The target is a STAS/SEC14 domain-containing protein from Comamonadaceae: MSFDVLIQRDAHFMRVKVAGHPSLDQLLSLFHLLAVESETWVHNTLLVDLRRVESQFTEAEQAEVGREVAASLAHLRRIASVVPTHRLTRISERAAKQNGMDVCVFDVEDDAIDWLAATA

The starting binder is a nanobody: EVQLVESGGGLVQPGGSLRLSCAASGFIISESKTHWVRQAPGKGLEWIGRIDIDGAIKYAPSLKSLVTISRDNSKNTLYLQMNSLRAEDTATYYCVRIHFPNENEALLHWGQGTTVTVSS

Predicted structure:
Amino acid sequence: MSFDVLIQRDAHFMRVKVAGHPSLDQLLSLFHLLAVESETWVHNTLLVDLRRVESQFTEAEQAEVGREVAASLAHLRRIASVVPTHRLTRISERAAKQNGMDVCVFDVEDDAIDWLAATA
Amino acid sequence: EVQLVESGGGLVQPGGSLRLSCAASGFIISESKTHWVRQAPGKGLEWIGRIDIDGAIKYAPSLKSLVTISRDNSKNTLYLQMNSLRAEDTATYYCVRIHFPNENEALLHWGQGTTVTVSS
Repeated sequence: MSFDVLIQRDAHFMRVKVAGHPSLDQLLSLFHLLAVESETWVHNTLLVDLRRVESQFTEAEQAEVGREVAASLAHLRRIASVVPTHRLTRISERAAKQNGMDVCVFDVEDDAIDWLAATA
Repeated sequence: EVQLVESGGGLVQPGGSLRLSCAASGFIISESKTHWVRQAPGKGLEWIGRIDIDGAIKYAPSLKSLVTISRDNSKNTLYLQMNSLRAEDTATYYCVRIHFPNENEALLHWGQGTTVTVSS
């Protein structure tokens, strides 16, 4: 099962869209690659759009994603994630925060964008 | 159709050398940024290096003395030369294309991977 990734530069944040059926390892590998690519980005805030991801991850796997985001993307100021409402568990968010990364997960894109724009 | 096909993997003894190939179709390899990455069994992805559109090459510091990335534009193929192979180099190796259709977007394409096993 393949998956697709699109990176877009928005006016005030970077956007990463993921679609398809990535395995856990493939999703973790994406965040490692983003760590390298983000060194040259013009924005230090990131919106990760996961609404088109078909994969289902266990609670342990969701926590591992959160830890990886914190480990790989710590140089970014904020990361917002957007998921369908039925996947709004906040497990990856909690794991990332426990590891020092300012992450919040939303089920409405405009809420995520507003949060990214807010001053700390 | 954009495709990346890695080849050249296999079983090799410690201390040996191996050259991996990434054959590109559906795009011109010299017009894209391309990464080599690897994933050891049960581990997250490790970035090896990249070659930019202008031909500039960057390597992971820990692998810089052990690997060489090159590109043969006449064959539309990217190469990874690996020397002094060790057991920890056992992994599946992927090439990843980053295409910039405009200044604000990047599309990422993964190959299927080729497996290297370093065993005595």

The site pairs a strand, running from about F3 to R9 of the target, with a helical face that carries hydrophobic L30, L33 and V36 and acidic E37 and E39. The nanobody's CDR3 loop lies along the strand, while the helix meets residues from its framework and all three CDRs. Numbering is sequential along each chain, not by an antibody scheme.

All structures and binding outcomes here are computer predictions, not measurements. Each mutant is built on, and compared with, the best design so far, called the baseline.

## Mutant 1: N104S, E105D, A106V

Mutating three CDR3 neighbours, N104S, E105D and A106V, is predicted to impair binding. In the starting design, N104 and A106 form backbone hydrogen bonds with the target's R9 and I7, while E105 rests against its L6 and Q8 and hydrogen bonds to Q8. The mutant cannot be placed reliably on the target, so it is unclear which change does the harm.

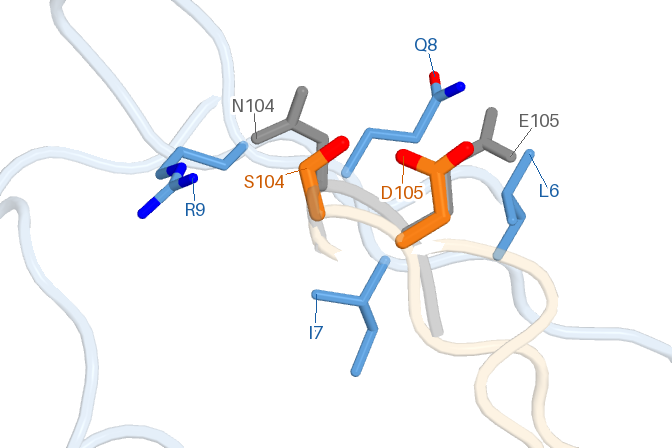
E105D and N104S beside target L6, I7, Q8 and R9, with old side chains in gray, new ones in orange and target residues in blue. Throughout, dashed lines are the polar contacts of just the one model drawn; some don't hold up in repeat predictions, and the text doesn't count them.

## Mutant 2: L108P

L108P, further along CDR3, is predicted to improve binding. Leucine touches the target's V5 and I7 and makes a backbone hydrogen bond to V5. Proline, which has no backbone NH, gives up that bond but keeps the packing and also reaches target L33, as the binder's I98 now does too. Better hydrophobic contact between strand and helix may outweigh the lost bond. This mutant becomes the baseline.

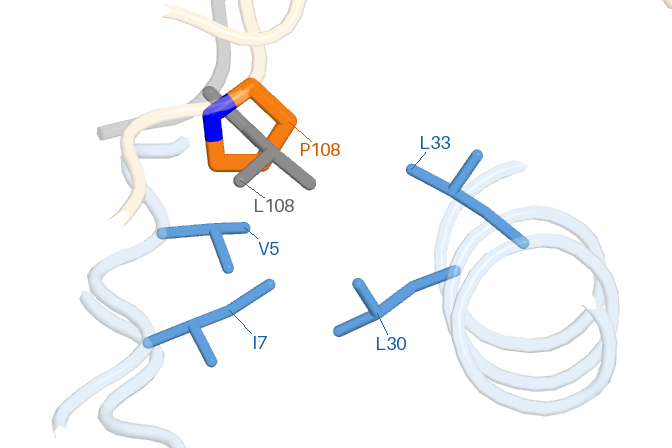
L108P among target V5, I7, L30 and L33.

## Mutant 3: S32D, I98V, N104Y

Combining S32D in CDR1 with I98V and N104Y in CDR3 gives a much poorer predicted binder. In the baseline, S32 has no stable contact, I98 sits against target L33 and E37, and N104 hydrogen bonds to target R9. A bulky tyrosine might disturb that last pairing, but no dependable model of the complex emerges to show it.

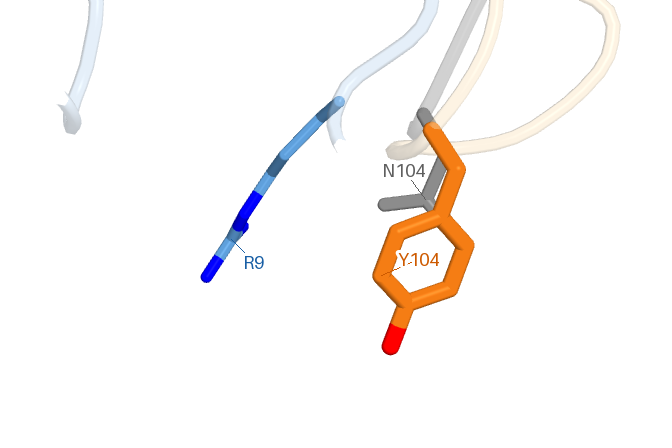
N104Y next to target R9.

## Mutant 4: E105Q

On its own, E105Q in CDR3 is predicted to diminish binding sharply. Glutamine is about the size of glutamate and could in principle keep the contacts with target L6 and Q8. The mutant's binding position is uncertain, and the contacts do not explain why this baseline takes the change so badly.

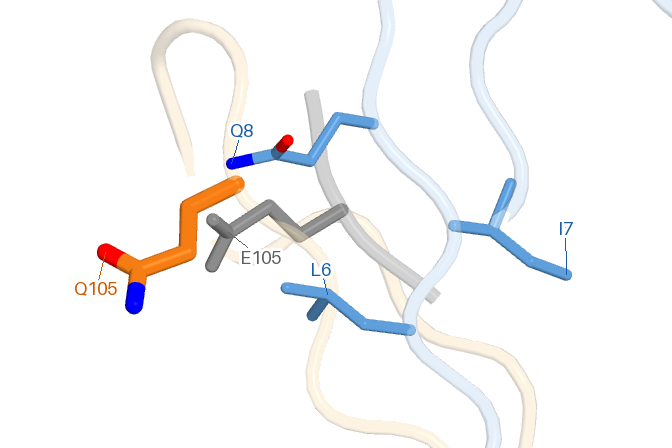
E105Q alongside target L6, I7 and Q8.

## Mutant 5: E105L

With E105L at the same position, the nanobody is expected to be a far weaker binder. Leucine could suit the target's L6, but its side chain cannot hydrogen bond to Q8. That is at best a partial explanation, since polar glutamine also fares badly on this baseline and neither mutant yields a trustworthy complex.

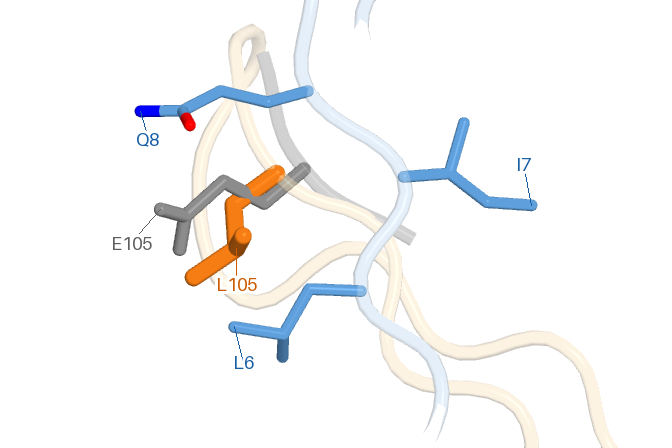
E105L alongside target L6, I7 and Q8.

## Mutant 6: K58Y

K58Y in CDR2 is predicted to be tolerated, leaving binding about the same. The lysine's salt bridge to target E39 disappears, and tyrosine finds no lasting partner. The binder's Q39 also loses contact with target D25. These polar interactions seem to contribute little, but with nothing gained, the baseline keeps K58.

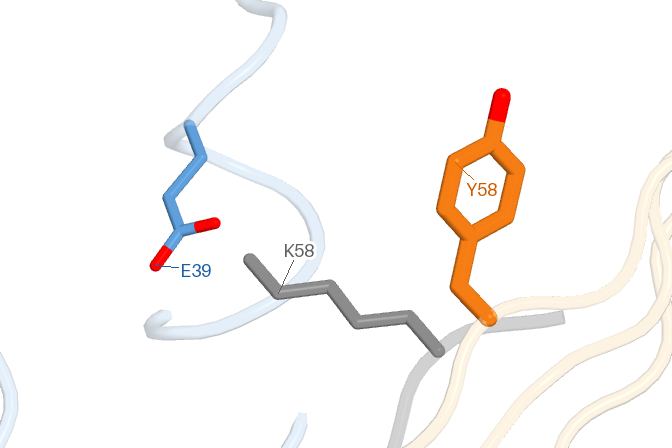
K58Y near target E39.

## Mutant 7: K33F, I98T, L107A

Together, K33F in CDR1 and I98T and L107A in CDR3 are predicted to be highly damaging. Phenylalanine cannot replace the salt bridge from K33 to target E37. Threonine and alanine offer less hydrophobic surface where I98 meets target L33 and L107 meets target L6. Any of these could matter, and the new contacts cannot be modelled with confidence.

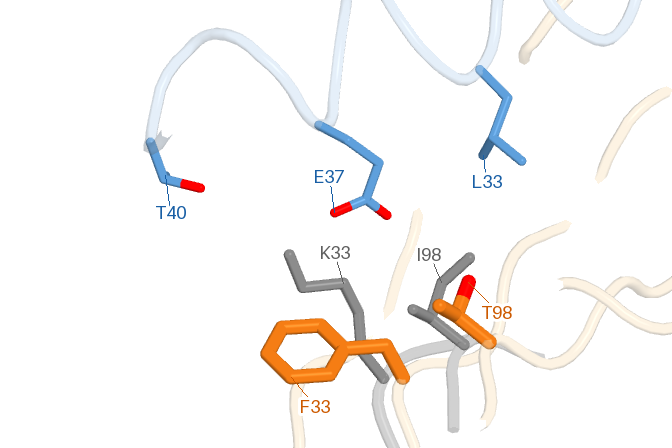
I98T and K33F with target L33, E37 and T40.

## Mutant 8: A106Y

The CDR3 mutation A106Y is predicted to impair binding severely. Alanine lies against target I7, with the two backbones hydrogen bonded. No reliable bound arrangement is found for tyrosine, so the reason is an inference: a large ring may not fit where the chains run this close.

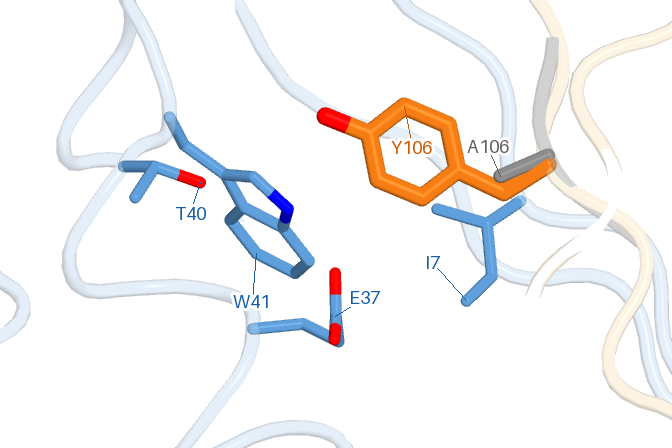
A106Y with target I7, E37, T40 and W41.

## Mutant 9: K33F, N104I, L107I

The mutant carrying K33F, N104I and L107I is a much poorer predicted binder. Hydrophobic side chains replace the lysine that pairs with target E37 and the asparagine that bonds to target R9, while the residue against target L6 changes its branching. Lost polar partnerships are a plausible cause, though the complex is too uncertain to confirm it.

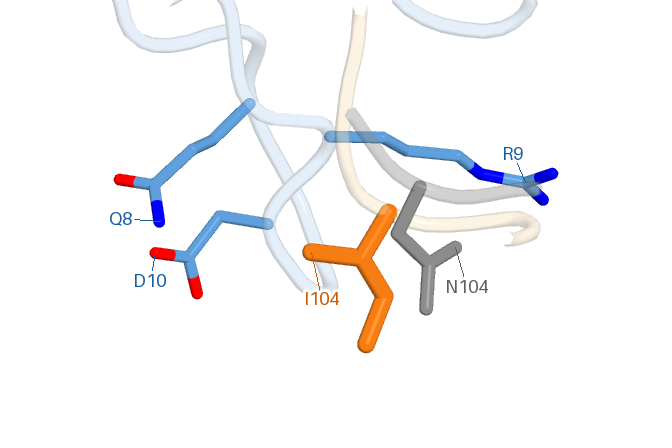
N104I beside target Q8, R9 and D10.

## Mutant 10: H99D

H99D in CDR3 is predicted to diminish binding greatly. H99 has no persistent contact with the target, and the mutant has no clear placement, so contacts offer no explanation. One possibility is that the histidine helps shape the loop in a way that negatively charged aspartate cannot.

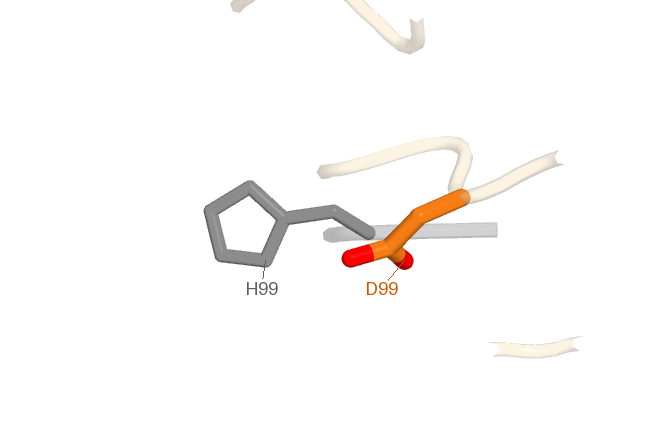
H99D, with no target residue close enough to be drawn.

## Mutant 11: E103I

E103I, also in CDR3, is expected to make a far weaker binder. Both glutamate and isoleucine only graze target R9, and elsewhere the binder's K33 stops packing against target E37. These small differences hardly account for so large an effect, although losing a negative charge near the arginine may contribute.

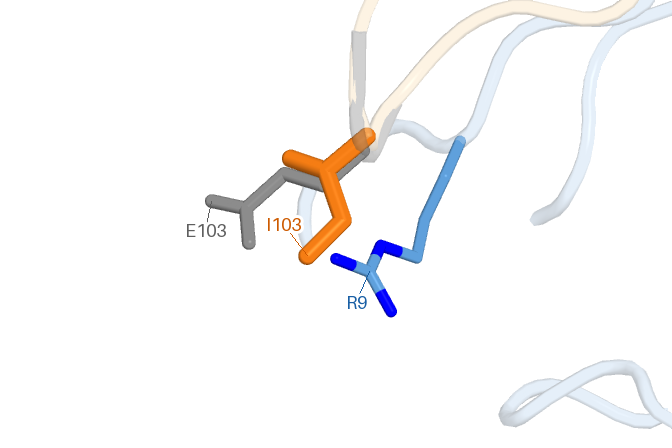
E103I near target R9.

## Mutant 12: H35R, N104W, A106I

H35R in CDR1, joined by N104W and A106I in CDR3, is predicted to be very damaging. In the baseline, H35 touches target L33 and hydrogen bonds to E37, while N104 and A106 pair with the target strand. Every replacement is larger, which suggests crowding, but there is no credible bound structure to check.

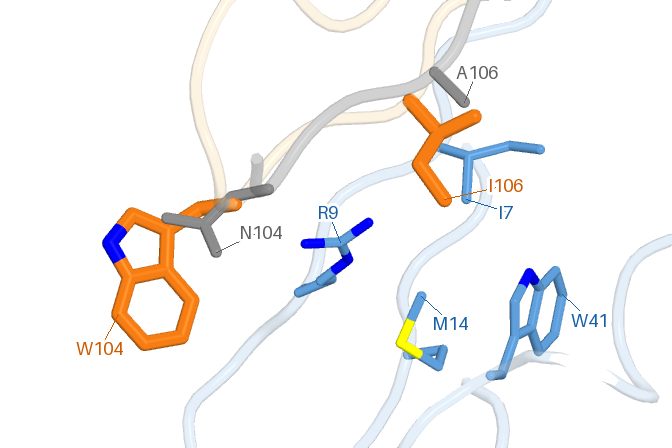
A106I and N104W with target I7, R9, M14 and W41.

## Mutant 13: R50L, F100Y, N104S

R50L in CDR2, with F100Y and N104S in CDR3, is predicted to impair binding. The new tyrosine gains a hydrogen bond to target E37. However, leucine trades the salt bridge from R50 to target E39 for a faint contact with V36, and serine keeps only the backbone bond to target R9, losing asparagine's additional bonding and packing. The losses appear to outweigh the gain.

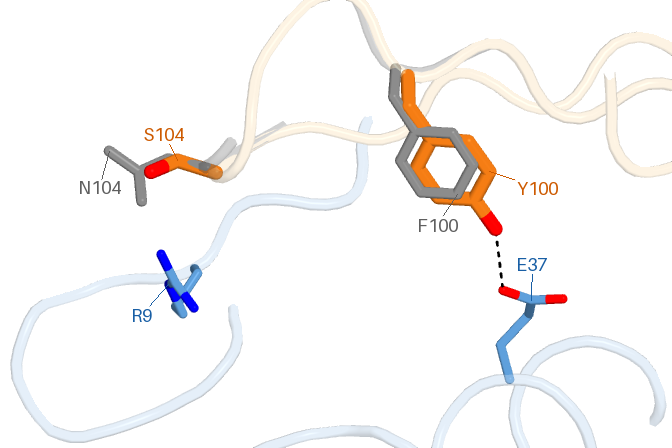
N104S and F100Y with target R9 and E37.

## Mutant 14: K33R, T34I, P108I

K33R and T34I in CDR1, together with P108I in CDR3, are predicted to boost binding. Arginine preserves the salt bridge to target E37, and position 34 has no steady contact before or after. Isoleucine keeps proline's packing against target V5, I7 and L33 and restores the backbone hydrogen bond to V5, although the binder's I98 no longer reaches L33.

Having both the packing and the bond at 108 is an appealing explanation, but the CDR1 mutations may share the credit. All three pass into the new baseline.

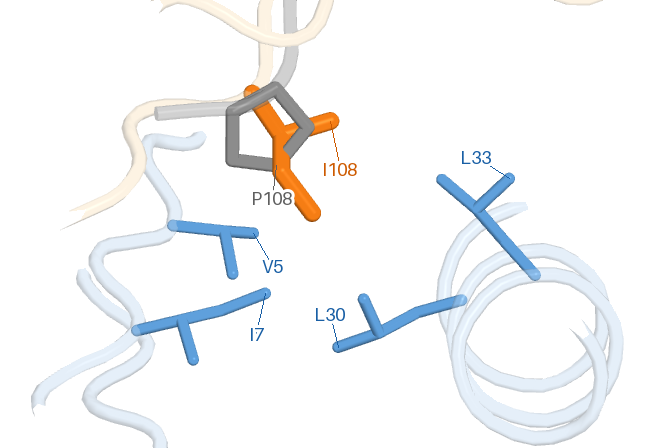
P108I among target V5, I7, L30 and L33.

## Mutant 15: S32N, I98V, E105Q

The combination of S32N, I98V and E105Q is predicted to be advantageous. The contacts do not show why: N32 has no stable partner, V98 still touches target E37, and Q105 reproduces glutamate's interactions with target L6 and Q8.

E105Q alone is predicted to be very damaging in mutant 4, so its effect seems to depend on its companions or on the changed baseline. All three mutations are carried forward.

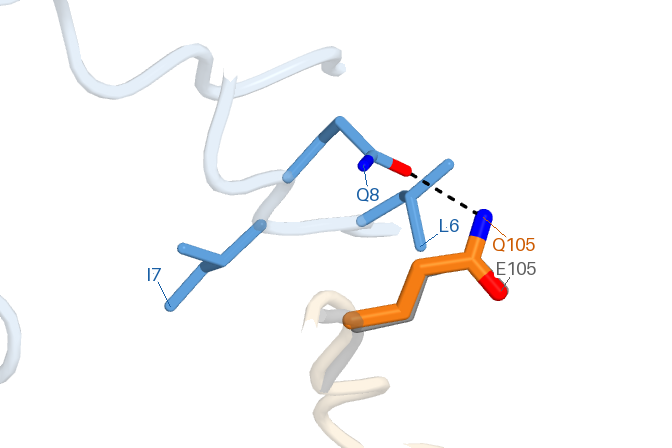
E105Q against target L6, I7 and Q8.

## Mutant 16: R33F, A106K, I108M

Introducing R33F, A106K and I108M produces a far poorer predicted binder. Methionine keeps isoleucine's contacts, while the salt bridge to target E37 passes from position 33 to K106. The nanobody shifts, making new framework contacts with target Q26, S29 and L33, but its H35 lets go of target L33 and E37, and its L45 leaves S29. A salt bridge from elsewhere apparently cannot make up for CDR1's lost hold on the helix.

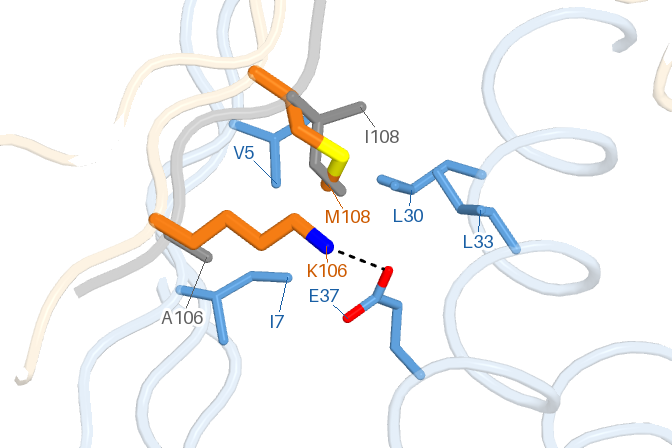
I108M and A106K with target V5, I7, L30, L33 and E37.

## Mutant 17: V98R, N104H, I108M

The CDR3 mutations V98R, N104H and I108M are predicted to diminish binding steeply. Arginine might seem a natural partner for target E37, but it could be too long for the space valine fills. Histidine may also fail to copy asparagine's bonding to target R9. With the complex unresolved, neither these changes nor the methionine can be singled out.

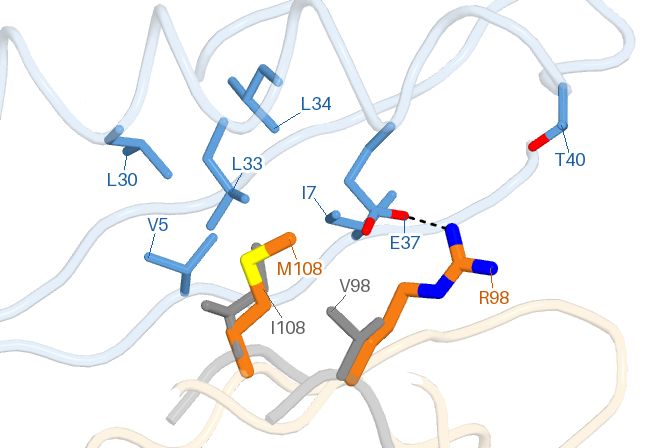
I108M and V98R with target V5, I7, L30, L33, L34, E37 and T40.

## Mutant 18: R33H

With R33H in CDR1, the nanobody is expected to be a weaker binder. Histidine touches and hydrogen bonds to target E37, but the salt bridge is gone. The binder's H35 and Q39 gain contacts along the helix, while I108 loses target L33. Because histidine is mostly uncharged at neutral pH, the result suggests that positive charge matters here. The baseline keeps R33.

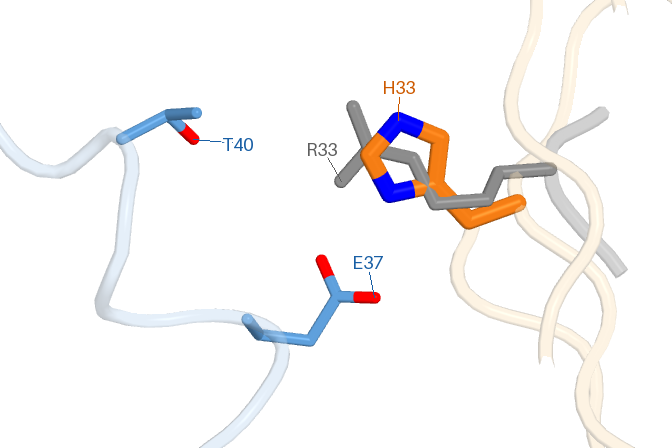
R33H beside target E37 and T40.

## The resulting design

The best design overall is mutant 15: EVQLVESGGGLVQPGGSLRLSCAASGFIISENRIHWVRQAPGKGLEWIGRIDIDGAIKYAPSLKSLVTISRDNSKNTLYLQMNSLRAEDTATYYCVRVHFPNENQALIHWGQGTTVTVSS

It differs from the start by S32N, K33R, T34I, I98V, E105Q and L108I. It is a far better predicted binder, and its interface is modelled with confidence.

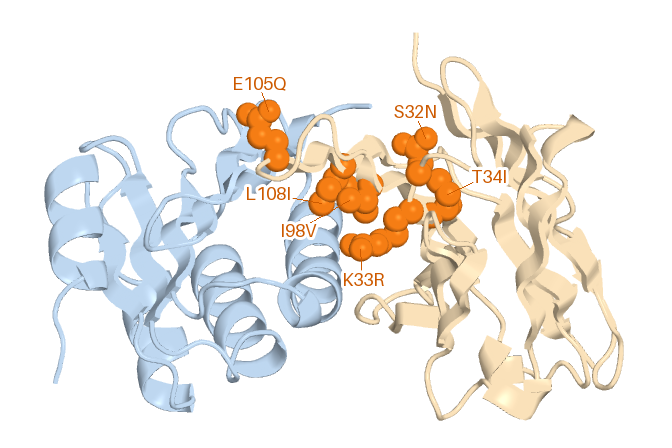
The whole final complex, with the target in pale blue, the binder in pale orange and side chains that differ from the start as orange spheres.

## What this target wants

Along the strand, the predictions favor a CDR3 that pairs backbone to backbone, with binder positions 104, 106 and 108 meeting target R9, I7 and V5. Small alanine suits 106. Asparagine appears to suit 104, though its replacements all come with other mutations. Position 108 does best with a hydrophobic residue that also reaches target L33, and isoleucine manages this while keeping the backbone bond. In between, L107 covers target L6, and glutamate or glutamine at 105 bonds to Q8, the choice depending on the surrounding sequence.

On the helix, the predictions favor meeting target E37 with arginine or lysine at 33, a hydrogen bond from H35 and a compact hydrophobic residue at 98. The framework's L45, W47 and W110 cover more of the helix, but none is tested by mutation. The salt bridge from K58 to target E39 looks dispensable.

The predictions argue against bulk at 104 and 106 and against removing the positive charge at 33. They also advise care with CDR3 residues such as H99 and E103, where a single mutation can be very costly despite little or no contact with the target.